Mutational analysis of a helical minibinder against an HPt domain-containing protein

The target was an HPt domain-containing protein from a Syntrophobacteraceae bacterium. Its binding site was a helical surface on which a leucine-rich hydrophobic patch was bordered by charged and polar side chains.

Target sequence: MERVEGDRELLRELLHLYFQEYPKLLAGISLAIDSRQADHVERLAHSLKSALLNLSAKPAADAAYHVERLGRDSKFQEAAASLTLLKKQLEVLHNAMVQHLKTSLP

Starting binder, 63 residues: SMSSMSRRERRELAREMVRMIKKAMRKAKKKKDDDDDDDDEADDVRAIIVSLLFSAIYILFSA

Predicted starting complex, target first:
Amino acid sequence: MERVEGDRELLRELLHLYFQEYPKLLAGISLAIDSRQADHVERLAHSLKSALLNLSAKPAADAAYHVERLGRDSKFQEAAASLTLLKKQLEVLHNAMVQHLKTSLP
Amino acid sequence: SMSSMSRRERRELAREMVRMIKKAMRKAKKKKDDDDDDDDEADDVRAIIVSLLFSAIYILFSA
Repeated sequence: MERVEGDRELLRELLHLYFQEYPKLLAGISLAIDSRQADHVERLAHSLKSALLNLSAKPAADAAYHVERLGRDSKFQEAAASLTLLKKQLEVLHNAMVQHLKTSLP
Repeated sequence: SMSSMSRRERRELAREMVRMIKKAMRKAKKKKDDDDDDDDEADDVRAIIVSLLFSAIYILFSA
């Protein structure tokens, strides 16, 4: 017998953990911008960009790329504006993943 | 390639990644309980956690 309930529970747990953790990462980026920590902004945004590319989440990855580059260049006001867009794109991604889970359940 | 992995193999990999994620979350919590000198390291660990979460979700959704 196929264990479809096990996969659904695992996906639900992963989405729950993602929802707990991604806002904390965004808060870390926001604090680094406010503290003018160019290398820290670049490093965190780079990691997030790479992870988003693995999901083929291009709009979110593009927003993360802009935060990365603006942080590297010490353009912190522009980085904050790009971070706002990234936050919106991650909400869109979260909703899409939740919807995908609903359509993958029998 | 990933297409050669069975559904069971993908599920077991994702479970291993959940265990790694939870271990990293406990490590990040310990660093937060210290004074704020380690906030940058906690952020770095959290970036790893989010990356692992995306990878595990991708593995399960790409069935």

All structures were computer models, and every effect on binding was predicted from them rather than measured.

In the starting complex, the binder's first helix ran past target Asp7, Leu10, Glu13, Leu14, Leu17 and Glu21. Its second helix began with acidic residues facing target His40 and Arg43, then laid a row of hydrophobic side chains across a surface that included target Leu11, Leu14, Tyr18, Leu25, Leu55 and Met97. All mutations were made in the binder. Each mutant was built from and compared with the baseline, meaning the best design up to that point.

The combination of Arg11Gln, Ala47Arg, Ala56Ser and Tyr58Val was predicted to diminish binding severely. In the baseline, Arg11 on the first helix formed a salt bridge with target Asp7, while Ala47, Ala56 and Tyr58 on the second rested against target Leu25, Leu14 and Leu55, respectively. The mutant could not be placed reliably on the target, so its contacts were unknown. Losing a charge pair and setting polar groups against leucines were both plausible causes.

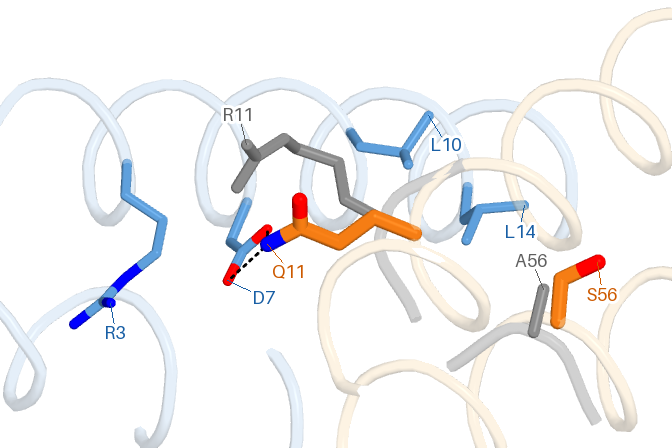
Arg11Gln and Ala56Ser, with old side chains in gray, new ones in orange, and target Arg3, Asp7, Leu10 and Leu14 in blue. Dashes in these pictures mark polar contacts in a single prediction; the text follows the consensus of the predictions, so the two can differ.

Lys32Glu, at the end of the first helix, was predicted to boost binding and entered the baseline. Neither side chain made steady contact with the target, so the interface did not explain the gain. An acidic residue may have eased repulsion within this lysine-rich stretch of the binder.

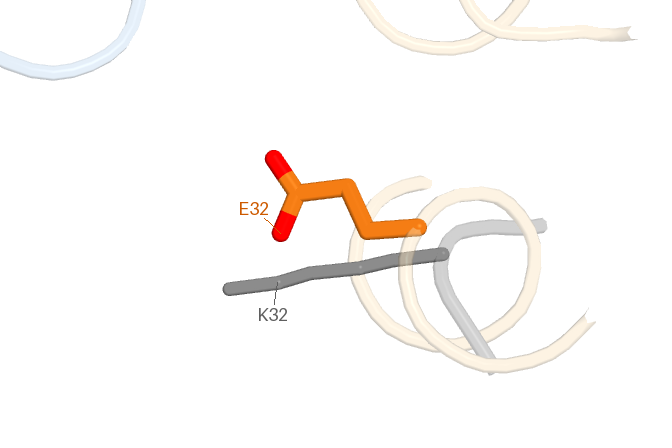
Lys32Glu, with no target residue close enough to be drawn.

A mutant carrying Val18Ala, Phe54Tyr, Ala56Ile and Tyr58Leu showed greatly diminished predicted binding and was discarded. Val18 had leaned on target Leu14, which alanine hardly reached. Tyr54 kept the hydrophobic neighbors of the phenylalanine and added a contact with target Met97 and a hydrogen bond to target Tyr18. Ile56 and Leu58 still met target Leu14 and Leu55. Weaker packing at position 18, a hydroxyl in nonpolar surroundings or crowding at position 56 could each have contributed.

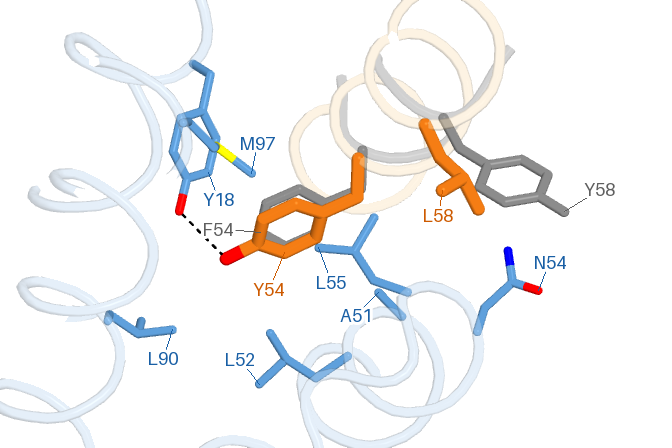
Phe54Tyr and Tyr58Leu among target residues including Tyr18, Ala51, Leu52, Leu55 and Met97.

Together, Met25Gln and Phe54Leu were predicted to boost binding, and both were kept. On the first helix, Met25 had lain against target Leu17 and Glu21, whereas glutamine gave up the leucine and hydrogen-bonded to the glutamate. On the second, Leu54 stayed against target Tyr18, Ala51 and Leu55 but exchanged Leu52 and Leu93 for Met97. Binder Val50 and Ile57 also reached target Tyr18 and Leu15, respectively. An amide is a natural partner for a carboxylate, and the smaller leucine may have let the helix settle closer, although the two effects were not separated.

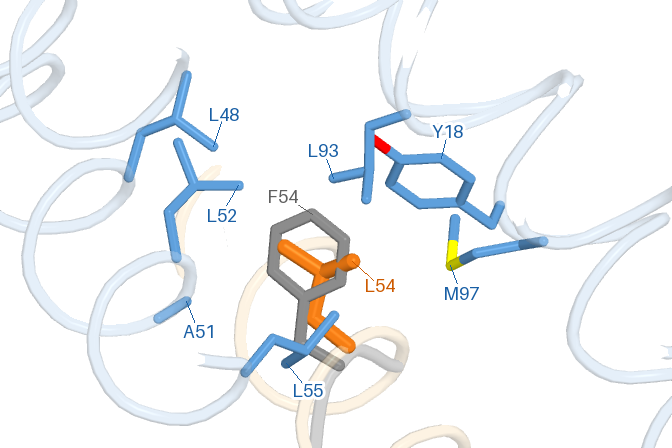
Phe54Leu with target Tyr18, Leu48, Ala51, Leu52, Leu55, Leu93 and Met97.

Predicted binding was diminished by Lys22Phe, which was not retained. The lysine, midway along the first helix, had formed a salt bridge with target Glu13, while the ring only grazed target Leu17. Contacts of binder Ala56 with target Leu14 and binder Ile57 with target Met97 also disappeared. The mutant appeared to surrender a charge pair with little packing in return.

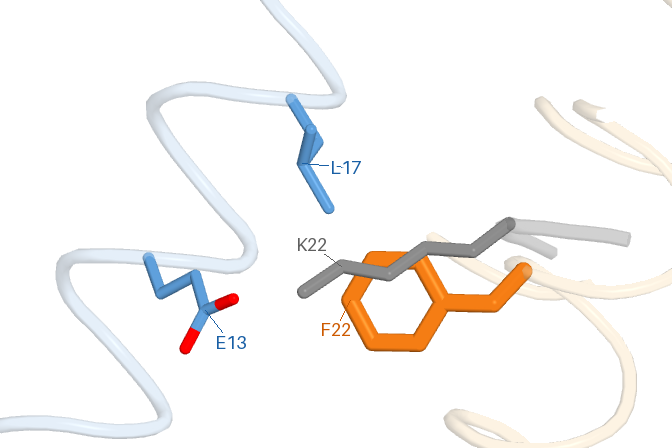
Lys22Phe beside target Glu13 and Leu17.

Asp43Gly, early in the second helix, left predicted binding about the same, and the baseline stood. The aspartate had hydrogen-bonded to target His40 and touched target Leu44. Glycine made only marginal contact, and binder Ala47 parted from target Leu25. However, binder Asp40 and Asp44 formed new hydrogen bonds to target His40, suggesting that neighboring residues could compensate.

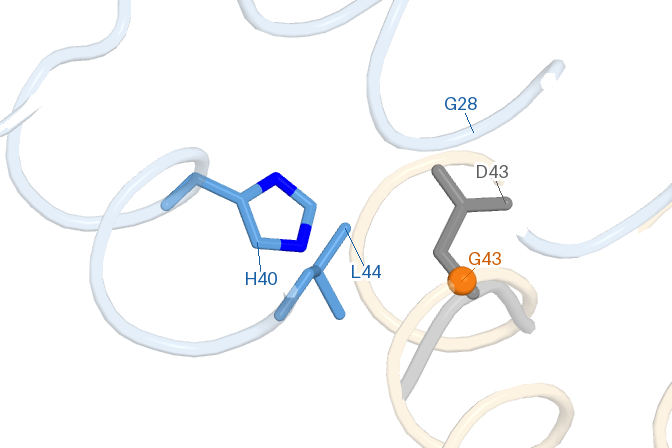
Asp43Gly near target Gly28, His40 and Leu44.

Val18Leu, Asp34Ala, Asp39Gln and Asp40Glu were jointly predicted to boost binding, and all four passed into the baseline. Like the valine before it, Leu18 sat against target Leu14. Glu40 remained beside target His40 but replaced the aspartate's hydrogen bond to that residue with a salt bridge to target Arg43, probably helped by its longer reach. Position 34 in the loop and position 39 in the second helix had no lasting target contact before or after. The salt bridge, the greater helix propensity of leucine and the thinning of a dense acidic run were all possible contributors.

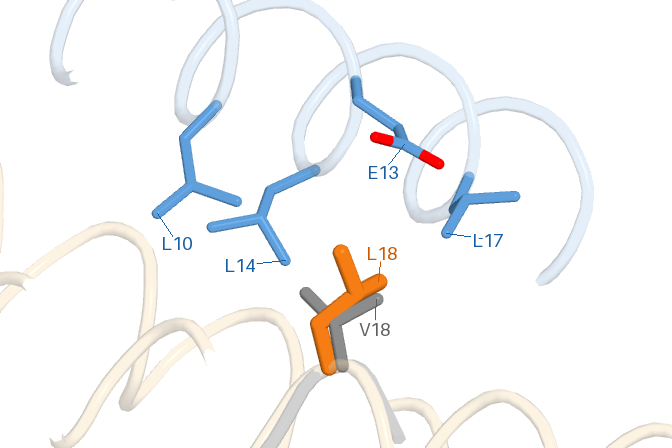
Val18Leu with target Leu10, Glu13, Leu14 and Leu17.

With Arg11Asn, Arg46Met, Leu54Arg and Tyr58Phe, predicted binding was sharply diminished, and the mutant was dropped. No dependable bound arrangement emerged. The mutations removed the arginines that had paired with target Asp7 and Glu21, as well as the hydroxyl of the tyrosine next to target Leu55. They also put a charge where Leu54 had nestled among target Tyr18, Leu55 and Met97. Burying an arginine there would probably be costly, though its share of the loss was unknown.

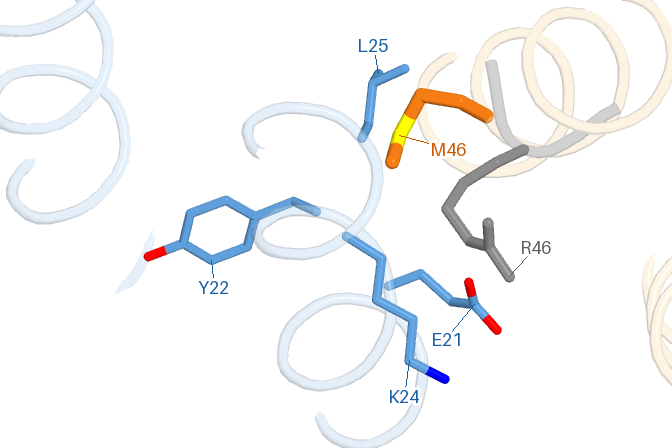
Arg46Met, laid onto the baseline's pose, with target Glu21, Tyr22, Lys24 and Leu25.

Met2Tyr had no appreciable effect on predicted binding and was not adopted. The position lay in the binder's N-terminal loop, where neither residue engaged the target consistently.

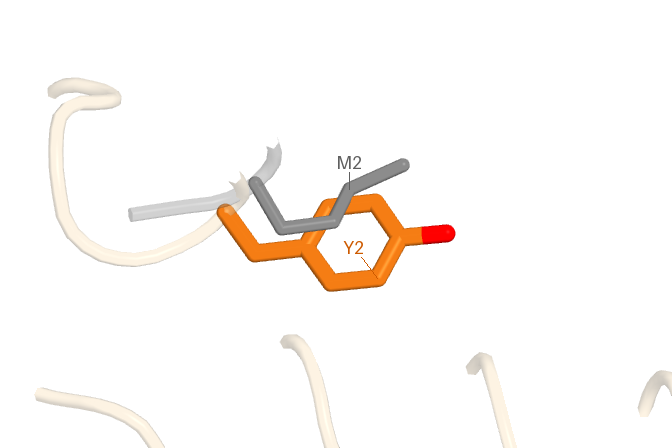
Met2Tyr, with no target residue near enough to appear.

The set Arg11Gln, Leu18Gly, Gln25His and Phe61Leu was predicted to diminish binding and was not carried forward. Gln11 lost the salt bridge to target Asp7, although binder Arg15 formed one instead. Gly18 had no side chain to cover target Leu14, while His25 preserved the hydrogen bond to target Glu21. At the end of the second helix, Leu61 still met target Leu11 and His100 but fell short of Met97 and Leu101. Because the polar links were largely kept or replaced, reduced hydrophobic packing seemed the likelier cause.

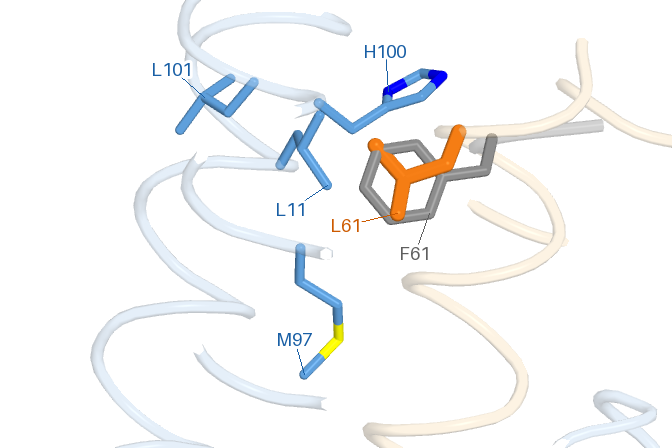
Phe61Leu with target Leu11, Met97, His100 and Leu101.

Ala14Glu was predicted to diminish binding greatly, so the alanine stayed. This small first-helix residue had only brushed target Leu10. Glutamate pressed against that leucine and brought a negative charge close to target Asp7, while binder Arg15 lost its own contact with target Leu10. Charge repulsion, perhaps compounded by bulk, was the probable explanation. A position that made little contact could thus still be very sensitive to what occupied it.

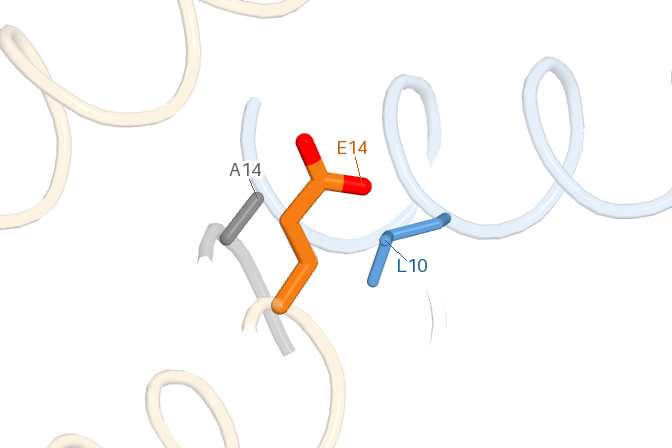
Ala14Glu next to target Leu10.

Predicted binding was essentially unchanged by Ser55Asn in the second helix, and the baseline kept its serine. That residue had no regular target partner, and asparagine merely skimmed target Asn54 and Leu55. The hydrogen bond from binder Asp43 to target His40 was lost without evident cost.

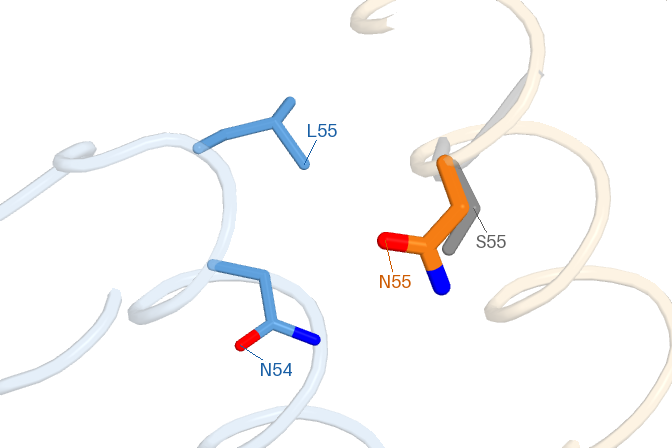
Ser55Asn near target Asn54 and Leu55.

Lys22Phe, now made on the baseline containing Leu18 and Glu40, was predicted neither to boost nor to diminish binding appreciably, and was not kept. The salt bridge to target Glu13 was again lost, and binder Leu18 slipped off target Leu14, but this time the ring lay firmly against target Leu17. That packing may have offset the losses, which would explain why the same mutation fared differently in the two backgrounds.

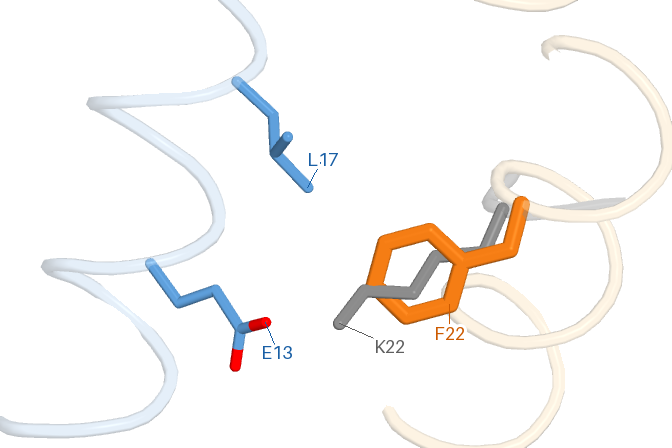
Lys22Phe with target Glu13 and Leu17.

Combining Asp43Glu, Arg46His, Ala47Tyr and Tyr58Asn in the second helix diminished predicted binding, leaving the baseline in place. Glu43 lost the hydrogen bond to target His40, and binder Glu40 also drew away from that histidine. His46 offered target Glu21 a hydrogen bond instead of a salt bridge and no longer reached target Leu25. Tyr47 extended from target Leu25 to Leu44 and Ser47, while Asn58 stayed on target Leu55. The tyrosine's wider contact apparently did not make up for the changes around it.

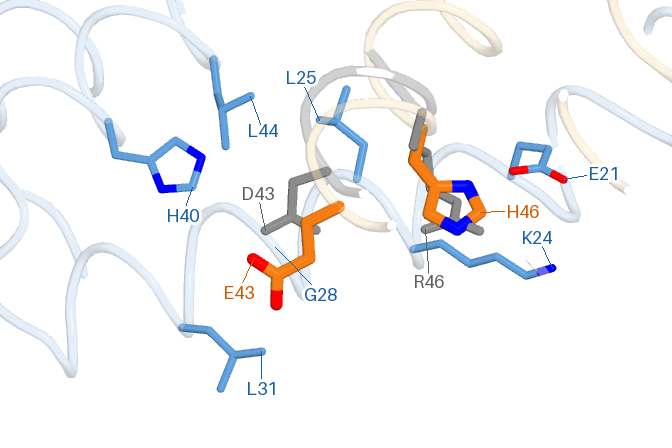
Arg46His and Asp43Glu with target residues including Glu21, Lys24, Leu25, His40 and Leu44.

Leu54Phe, Ile57His, Leu60Tyr and Phe61Thr were together predicted to diminish binding drastically, and none was retained. Ile57 had fitted among target Leu11, Leu14, Leu15 and Met97, of which histidine kept only the methionine. Thr61 scarcely reached the surface that the phenylalanine had covered. Tyr60 added hydrogen bonds to target Asp7, and Phe54 recovered its contacts from the starting design, but binder Val50 separated from target Tyr18 and Tyr22. The pattern suggested that new hydrogen bonds at the rim could not replace hydrophobic coverage at positions 57 and 61.

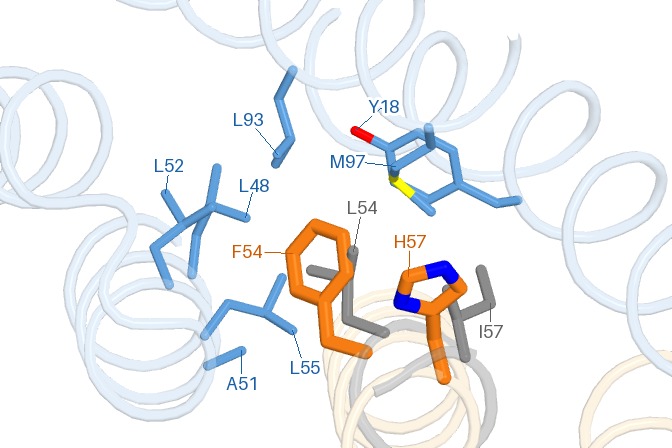
Leu54Phe and Ile57His among target residues including Tyr18, Leu52, Leu55, Leu93 and Met97.

The pair Met2Tyr and Ala56Gly was roughly neutral for predicted binding and did not replace the baseline. Position 2 again had no stable target contact. Gly56 gave up most of the alanine's contact with target Leu14, while binder Leu18 gained one with target Glu13. The methyl group seemed dispensable, perhaps because binder Leu18, Leu53 and Ile57 also covered target Leu14.

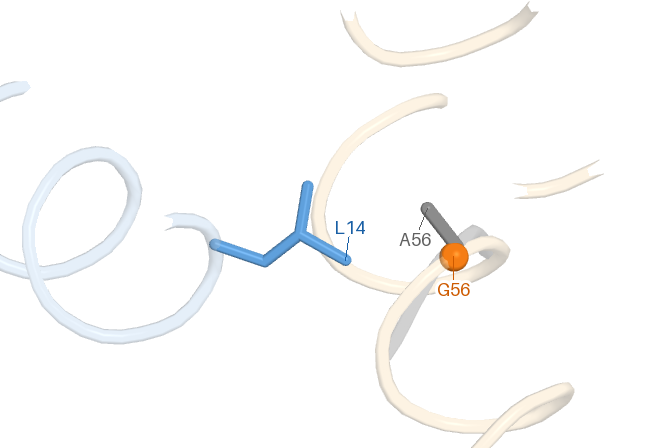
Ala56Gly beside target Leu14.

Arg15Lys with Tyr58Ala made little difference to predicted binding, and neither was adopted. Lys15 largely withdrew from target Leu10, whereas Ala58 still touched target Leu55 as the tyrosine had. Binder Leu54 shifted from target Leu55 to Ala51 and Leu52, and binder Asp43 lost its hydrogen bond to target His40. The interface therefore did not appear to depend on an aromatic ring at position 58.

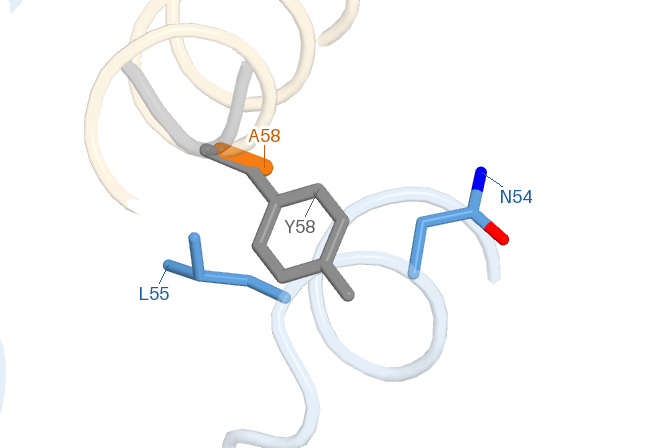
Tyr58Ala with target Asn54 and Leu55.

When Lys23Arg was paired with Tyr58Ala, predicted binding again stayed about level, and the baseline was unchanged. Neither lysine nor arginine at this first-helix position held a contact with the target. Ala58 remained against target Leu55, and the same changes at binder Leu54 and Asp43 recurred, which suggested that they followed from the shared Tyr58Ala mutation.

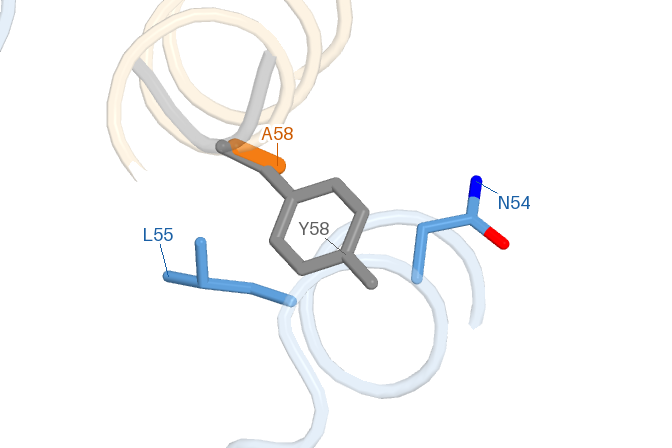
Tyr58Ala alongside target Asn54 and Leu55.

The best design overall carried Val18Leu, Met25Gln, Lys32Glu, Asp34Ala, Asp39Gln, Asp40Glu and Phe54Leu. Collectively, these mutations were predicted to boost binding greatly over the starting design, and the interface was modeled with confidence.

Final binder sequence: SMSSMSRRERRELAREMLRMIKKAQRKAKKKEDADDDDQEEADDVRAIIVSLLLSAIYILFSA

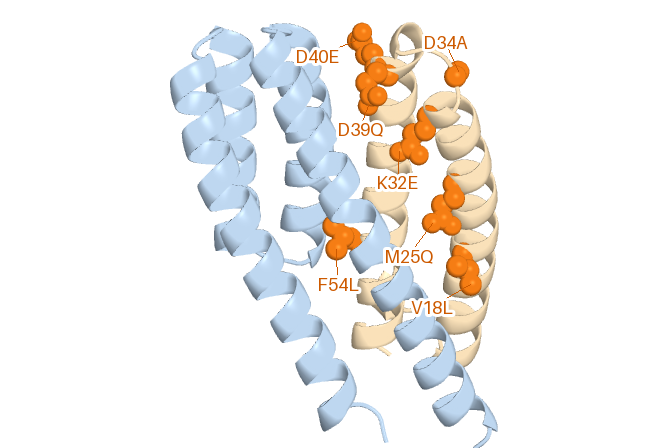
The whole final complex, with the target in pale blue, the binder in pale orange and the side chains that differ from the start as orange spheres.

Overall, the predictions favored a continuous hydrophobic face on the binder's second helix. Val50, Leu53, Leu54, Ile57, Leu60 and Phe61 covered the target's leucines, Tyr18 and Met97, supported by Leu18 from the first helix. Leucine at positions 18 and 54, isoleucine at 57 and phenylalanine at 61 were the preferred choices, although that evidence came from combined mutations, and positions 50 and 53 were never varied. Around this core, the favored design matched the target's charges: binder Arg11 with target Asp7, binder Lys22 with target Glu13, binder Gln25 and Arg46 with target Glu21, and binder Glu40 and Asp44 with target Arg43. There was room for glycine at binder position 43 or 56, asparagine at 55 and alanine at 58.

The clearest thing to avoid was glutamate in place of the small alanine at binder position 14, close to target Asp7. Giving up the salt bridge at binder position 22 was at best neutral. The predictions also disfavored combinations that put polar or charged side chains at binder positions 54, 57 or 61, shrank position 18, or removed the arginine at 11 or 46.